Nanobody substitutions at the surface of a BrnT family toxin

The target is a BrnT family toxin: MRITEIIWKERVVEKIAGKHGVSVAEVEEALLSSPVVRKMVKGRVHGEDLYAALAQISSGRYLIVFFINKKRGMALPISARDMDRAERNYYGGHK

Starting nanobody, numbered sequentially along the chain: QVQLVESGGGMVQPGGSLRLSCAASGFTVYDNAMSWVRRAPGKGPEWVSTIHPDGDLTSYAESVEGRFTISRDNAKNTLYLQMNSLKPEDTALYYCAKANIRFFSPRIEYWGQGTQVTVSS

This is the structural model for those sequences.
Amino acid sequence: MRITEIIWKERVVEKIAGKHGVSVAEVEEALLSSPVVRKMVKGRVHGEDLYAALAQISSGRYLIVFFINKKRGMALPISARDMDRAERNYYGGHK
Amino acid sequence: QVQLVESGGGMVQPGGSLRLSCAASGFTVYDNAMSWVRRAPGKGPEWVSTIHPDGDLTSYAESVEGRFTISRDNAKNTLYLQMNSLKPEDTALYYCAKANIRFFSPRIEYWGQGTQVTVSS
């Protein structure tokens, strides 16, 4: 999966900044790099697919971004935060 | 103080309907992943449904697909589960849950006390 464009909802921008100290620029760097991407599937999903992207950005920060795949390389983030230890271990094994 | 209070349970016959409610305080339902989880007698917890932040992205266990609908009312900060075509196997204590989205498994941060649903003839 190659992400080329990111669509933002204002509430998400406010939430990730306030709750996790994550900026739009950091999320865009993570998504537009070569992130490790995994589809998040549980049960019968109604609507669009949810994905997680894992990346270490240039500042050294390890980010996980949860996003909806809008297709055609477009992503709609719904959350972003620092990776926990298990996520960093997974990322290290798959990058 | 996060609190989740479930209501709307009761006794119904097979084929009947119930609507469960979950009043939330201490956080905004709209900004969080919210789930319904049930515990049948003698069984462990079974995930039922999740609604994700900012949208119409919902998911359901196969056992309830097409019969149950998760929704929310942001003005009332309340989560709902509309349960139609109820079956005896839907009998359980139903919990409203606030979850973090996690890569491997969702973490349930908070649970309500539960509301009992009993489906029998």

All structures and changes in binding described here are computed predictions, and none has been checked by experiment.

Design 1. Ile101→Asp + Arg102→Trp gives a poorer predicted binder than the starting nanobody, which remains the reference. In the binder's CDR3, Ile101 originally rests against target Phe66, and Arg102 forms a salt bridge with target Asp84. The variant cannot be placed reliably, plausibly because it both puts a charge against an aromatic ring and removes an ion pair.

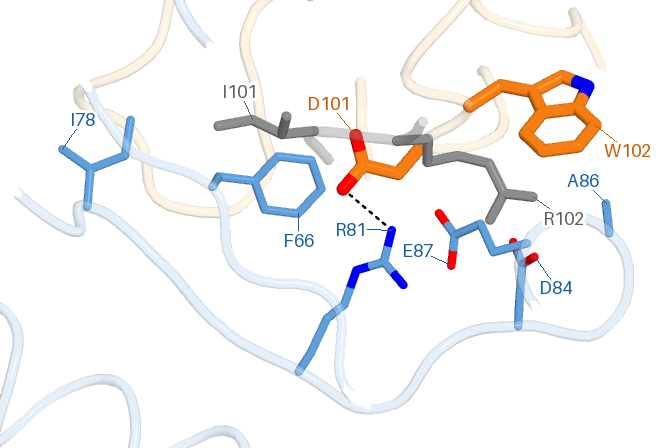
Ile101→Asp + Arg102→Trp, with old side chains gray, new ones orange, and target residues including Phe66, Arg81 and Asp84 blue. These views use one predicted model apiece and draw its polar contacts as dashes; some don't hold up in repeat predictions, and the text doesn't count them.

Design 2. With Asp56→Gly, the modelled interaction gets weaker. This CDR2 aspartate only grazes target His46, yet the variant has no dependable binding geometry. So small a contact does not explain the result, although glycine may loosen the loop.

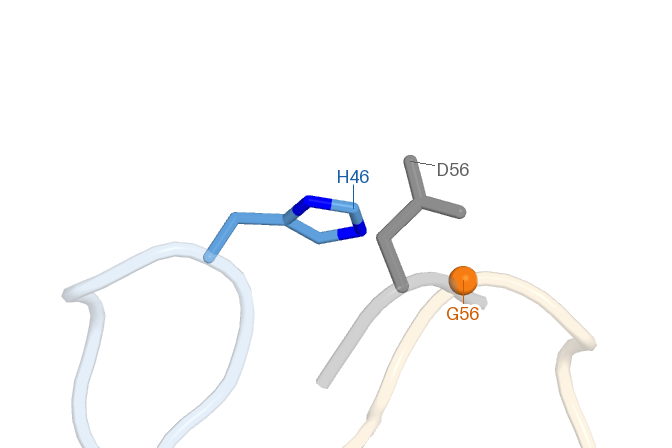
Asp56→Gly beside target His46.

Design 3. Asp56→Asn raises predicted affinity and becomes the reference. The neutral amide brushes target His46 just as the acid does, while binder Ile101 loses a backbone hydrogen bond to target Arg81. The contacts leave the gain unexplained.

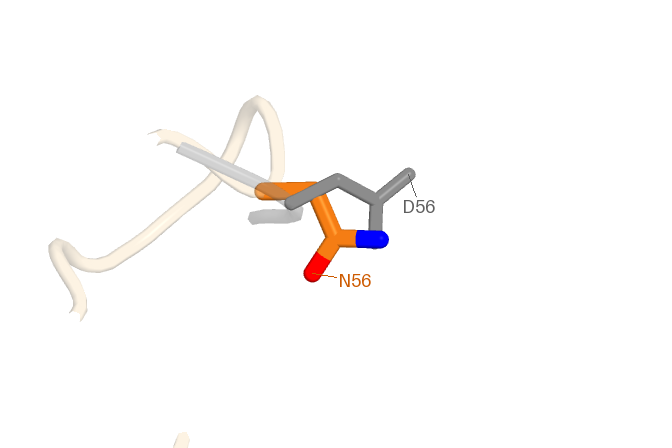
Asp56→Asn, with no target residue near enough to draw.

Design 4. Asp31→Gln is expected to make a weaker binder. In CDR1, Asp31 forms a salt bridge with target Arg11 and a backbone hydrogen bond with target Lys15. Glutamine hardly engages either, suggesting that this basic helix prefers a negatively charged partner.

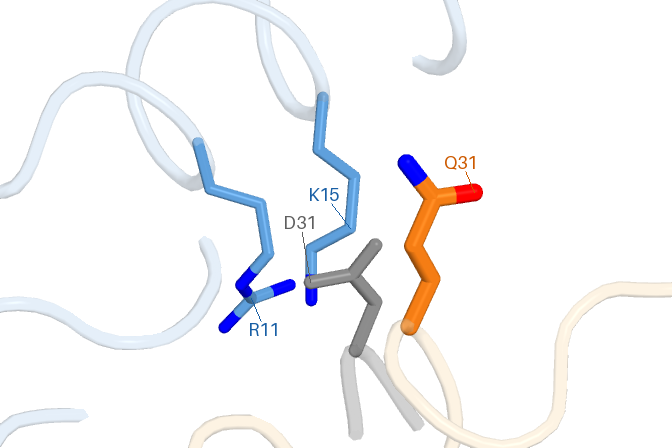
Asp31→Gln with target Arg11 and Lys15.

Design 5. Gly55→Val leaves predicted affinity about the same and is not kept. Glycine in CDR2 skims target Lys9 and Ile68, whereas valine settles against target Ile78. Neighbouring binder Asp54 also gains a salt bridge to target Lys15, but the added contacts bring no evident benefit.

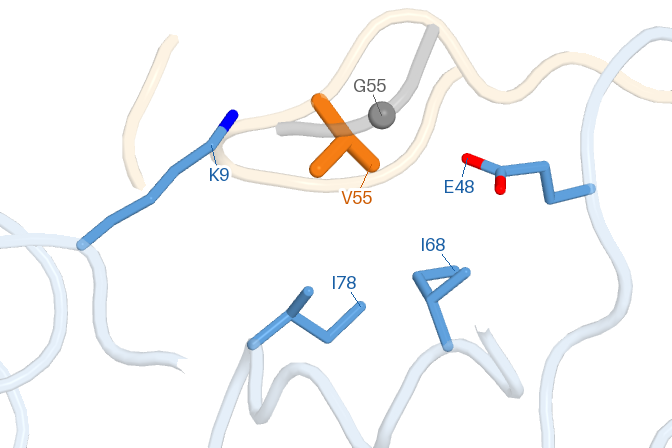
Gly55→Val among target Lys9, Glu48, Ile68 and Ile78.

Design 6. Leu57→Gln + Phe103→Tyr is far less likely to bind, by the model. In the reference, Leu57 lies against target Leu50, and Phe103 of CDR3 occupies a target pocket that includes Met40, Ala52, Leu54, Ile64 and Tyr90. No trustworthy complex emerges for the variant. Both substitutions bring polar groups to largely nonpolar surfaces, so either could be responsible.

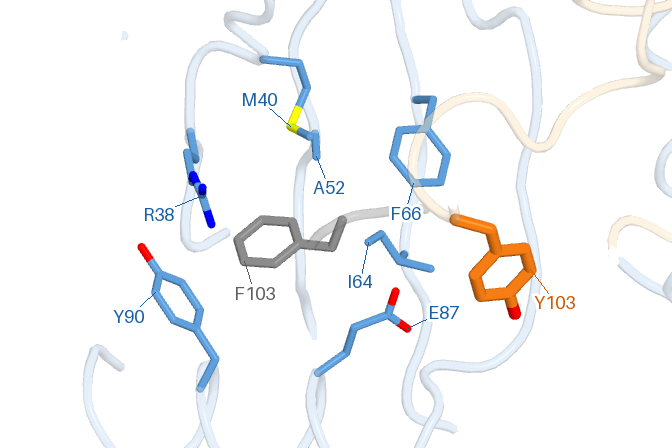
Phe103→Tyr laid onto the reference pose, among target residues including Met40, Ala52, Ile64 and Tyr90.

Design 7. Phe103→Leu is a better predicted binder and is carried forward. Leucine gives up target Met40, Ala52 and Ile64 but keeps Arg38, Leu54, Glu87 and Tyr90, and binder Ile101 regains its backbone hydrogen bond to target Arg81. A smaller hydrophobic side chain may let the loop seat more comfortably.

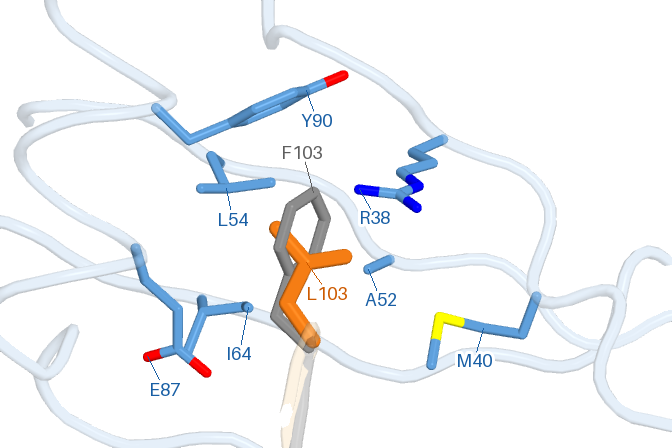
Phe103→Leu among target residues including Arg38, Leu54, Glu87 and Tyr90.

Design 8. For His52→Val + Leu103→Gln, predicted affinity is much lower. Binder His52 has only marginal contact with target Leu50 and Ile78, while Leu103 sits in the pocket. The variant has no reliable placement. The cost of burying an amide at 103 is a likely cause, though the two effects are not separated.

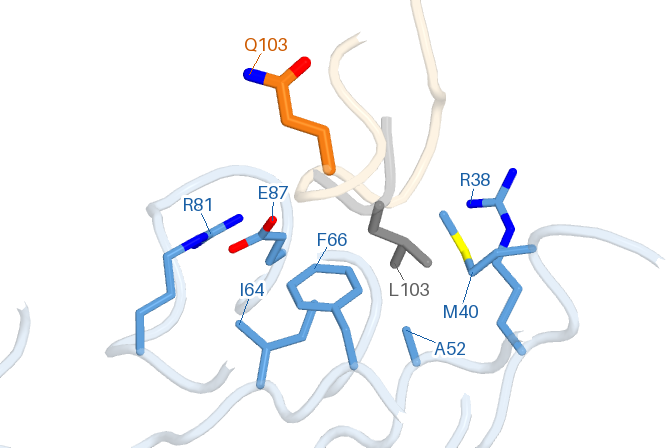
Leu103→Gln near target residues including Arg38, Ile64, Phe66 and Glu87.

Design 9. Asp54→Asn + Gly55→Val strengthens the modelled interaction, and both join the reference. Binder residue 54 trades its salt bridge with target Lys9 for a backbone hydrogen bond, meets target Val12 and hydrogen-bonds to target Lys15. Valine covers target Ile68 and Ile78, where glycine makes no lasting contact. Since valine alone is neutral in design 5, the gain may depend on asparagine or on the pairing.

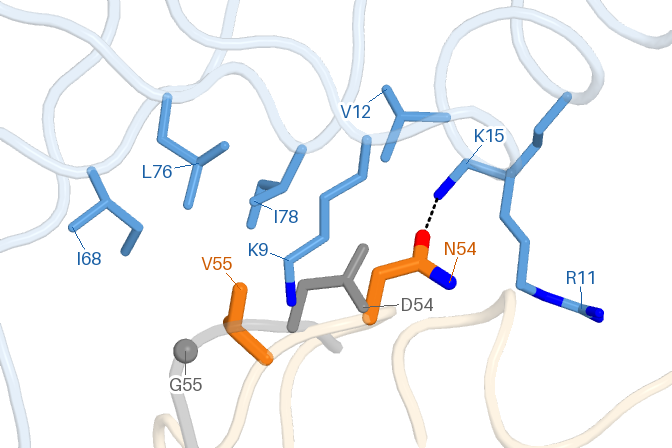
Asp54→Asn + Gly55→Val with target residues including Lys9, Val12, Lys15, Ile68 and Ile78.

Design 10. Asp31→Lys + Ile101→Val is expected to be a far weaker binder. Lysine puts a positive charge where aspartate pairs with target Arg11, and valine shortens the side chain that meets target Phe66. The bound arrangement becomes uncertain. Charge repulsion would agree with design 4, but lost packing may also contribute.

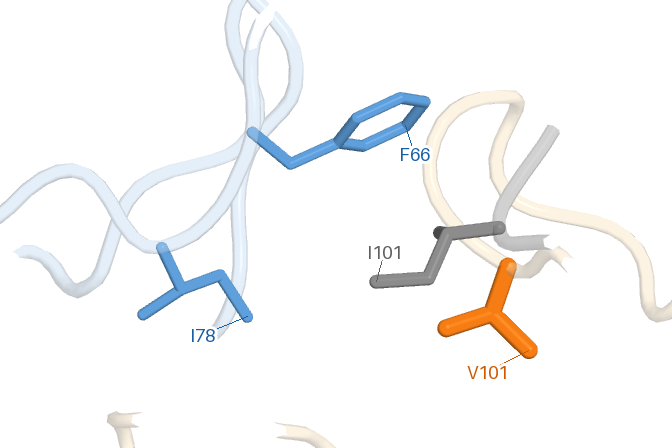
Ile101→Val laid onto the reference pose, beside target Phe66 and Ile78.

Design 11. With Asn56→Asp + Asn100→Glu, predicted affinity is higher, making this the reference. Binder residue 56 still only skirts target His46 and Gly47. Glu100, unlike the asparagine, just reaches target His20 and Arg81, and binder Phe104 picks up target Arg38. Because design 3 favors asparagine at 56, attraction between Glu100 and Arg81 is a plausible reason, though it is not tested alone.

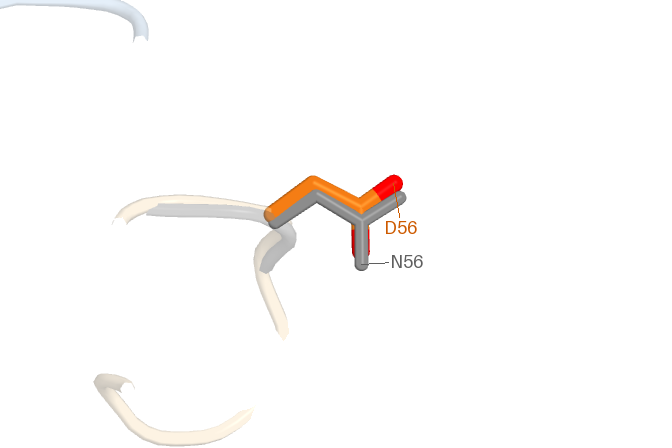
Asn56→Asp, with no target residue within drawing distance.

Design 12. Phe104→Leu makes little difference to predicted binding, and the reference stands. The ring lies against target Arg38, Ala86 and Tyr90, whereas leucine merely brushes Ala86. A new salt bridge from binder Glu100 to target Arg81 may offset the lost packing.

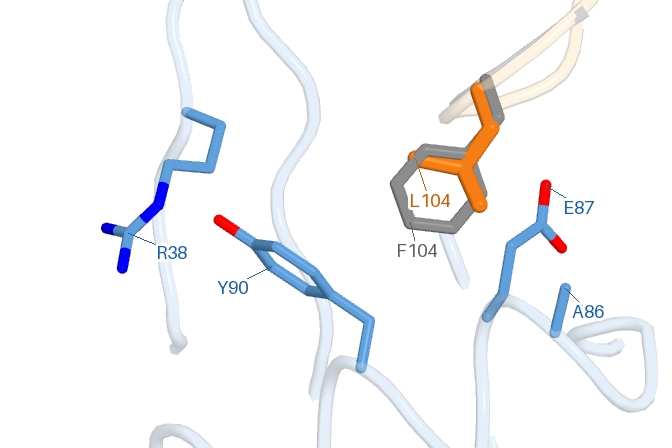
Phe104→Leu beside target Arg38, Ala86, Glu87 and Tyr90.

Design 13. Phe104→Pro is about as likely to bind as the reference, by the model, and is not adopted. Proline keeps none of the ring's contacts, while binder Glu100 again pairs with target Arg81. The aromatic packing at 104 appears dispensable.

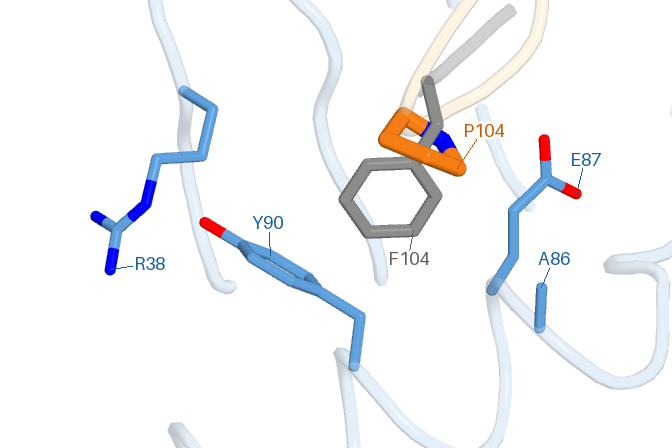
Phe104→Pro with target Arg38, Ala86, Glu87 and Tyr90.

Design 14. Tyr30→Gly + Leu57→Phe yields a poorer predicted binder. Glycine forfeits the tyrosine's contact with target Arg11. Phenylalanine keeps target Leu50, leaves Gly47 and spreads onto Val45, Glu48 and Asp49. Meanwhile, binder Asn54 loses its hydrogen bond to target Lys15, and binder Glu62 its salt bridge to target Arg44. Either substitution might shift how the nanobody sits.

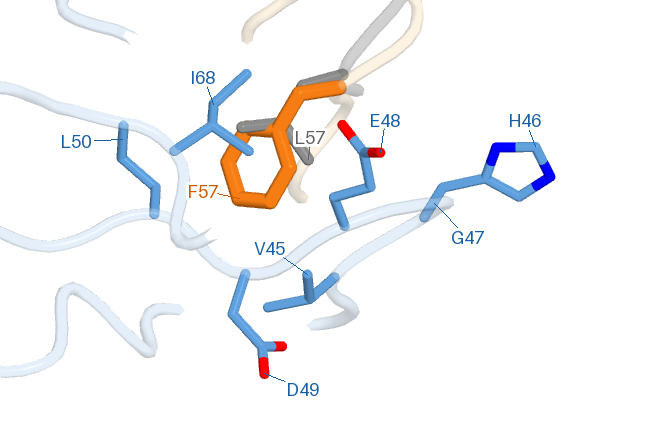
Leu57→Phe along target Val45 to Leu50, with target Ile68.

Design 15. After Thr58→Glu + Glu109→Gln, the modelled interaction is essentially unchanged, and neither is kept. Binder residue 58 retains its hydrogen bond with target His46, presumably because that bond joins the two backbones. Binder residue 109 loses only a faint contact with target Lys19.

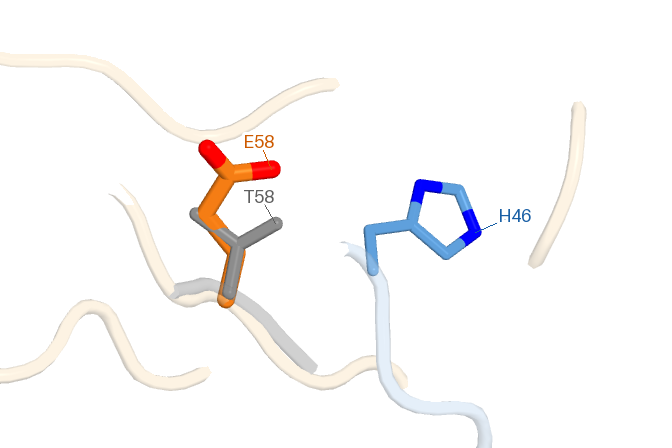
Thr58→Glu next to target His46.

Design 16. Phe104→Tyr + Glu109→Asp is a comparable predicted binder, so the reference holds. Tyrosine keeps target Ala86 and Tyr90 but releases Arg38, and the shorter acid no longer grazes target Lys19. Binder Glu100 gains the salt bridge to target Arg81, perhaps balancing these small losses.

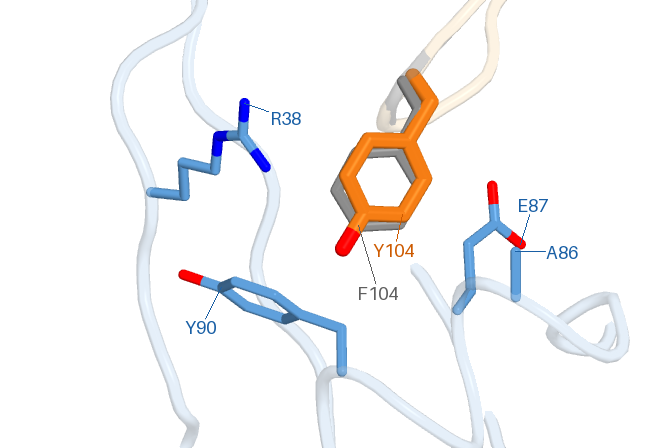
Phe104→Tyr near target Arg38, Ala86, Glu87 and Tyr90.

Design 17. His52→Tyr + Pro106→Phe is expected to be a stronger binder and becomes the reference. Tyrosine extends the histidine's contact from target Leu50 to Ile78, and phenylalanine lies against target Lys42, which proline scarcely reaches. Binder Leu103 also gains target Ile64. Both rings probably bury more nonpolar surface, but their separate contributions are unknown.

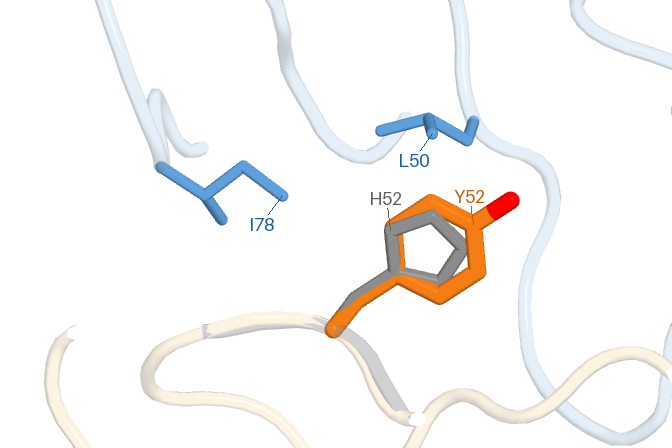
His52→Tyr beside target Leu50 and Ile78.

Design 18. Leu103→Trp + Phe104→Tyr lowers predicted affinity. Tryptophan reaches target Met40 and Ala52 but loses Ile64 and a backbone hydrogen bond to Arg38. Tyrosine leaves target Arg38 and Tyr90 and only skims Met40. As design 16 tolerates Tyr104, excess bulk at 103 is the likelier cause.

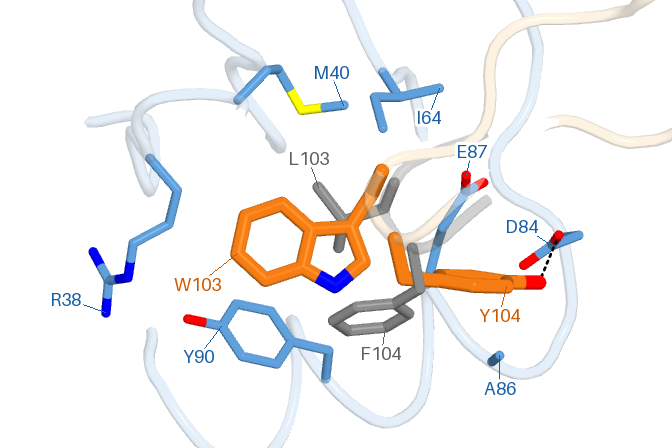
Leu103→Trp + Phe104→Tyr among target residues including Arg38, Met40, Ile64 and Tyr90.

Design 19. With Thr28→Asn + Leu103→Thr, the modelled interaction gets weaker. Binder residue 28 stays at the fringe of target Arg11. Thr103 keeps the backbone hydrogen bonds and adds another bond to target Glu87, but loses target Leu54, Ile64 and Tyr90. The polar gain apparently cannot repay the hydrophobic loss.

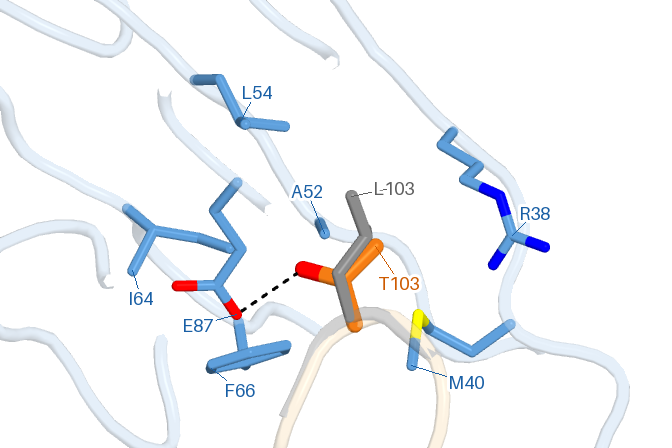
Leu103→Thr among target residues including Arg38, Leu54, Ile64 and Glu87.

Design 17 is the best overall and a far better predicted binder than the start. It carries His52→Tyr + Asp54→Asn + Gly55→Val + Asn100→Glu + Phe103→Leu + Pro106→Phe, with residue 56 back at aspartate.

Its sequence: QVQLVESGGGMVQPGGSLRLSCAASGFTVYDNAMSWVRRAPGKGPEWVSTIYPNVDLTSYAESVEGRFTISRDNAKNTLYLQMNSLKPEDTALYYCAKAEIRLFSFRIEYWGQGTQVTVSS

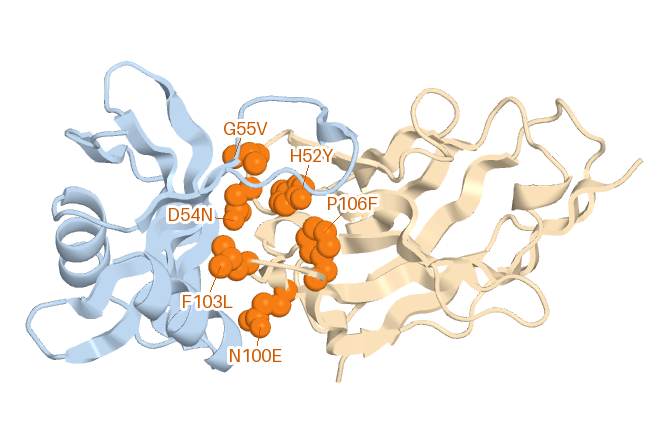
The final complex, with the target pale blue, the binder pale orange, and side chains that differ from the start as orange spheres.

The predictions favor a binder that covers the nonpolar face of the target's strands with well-fitted side chains. In CDR3, this means Leu103 in the pocket by target Leu54 and Ile64, and Ile101 on target Phe66. In CDR2, Tyr52, Val55 and Leu57 together cover target Leu50, Ile68 and Ile78. Binder Phe106 adds contact with target Lys42, though its benefit, like those at 52, 54, 55 and 100, is seen only in paired substitutions.

Around this core, the favored binder offers complementary polar groups: Asp31 for target Arg11, Asn54 for target Lys9 and Lys15, Glu100 near target Arg81, Arg102 for target Asp84, and Glu62 for target Arg44. Binder residues 58 and 60 pair through their backbones with target His46 and Arg44, and positions 58, 104 and 109 tolerate the side chains tried. The predictions argue against removing the negative charge at 31 or placing glycine at 56. On the evidence of paired substitutions, they also disfavor polar or oversized residues at 103 and the replacements tried at 30, 57, 101 and 102.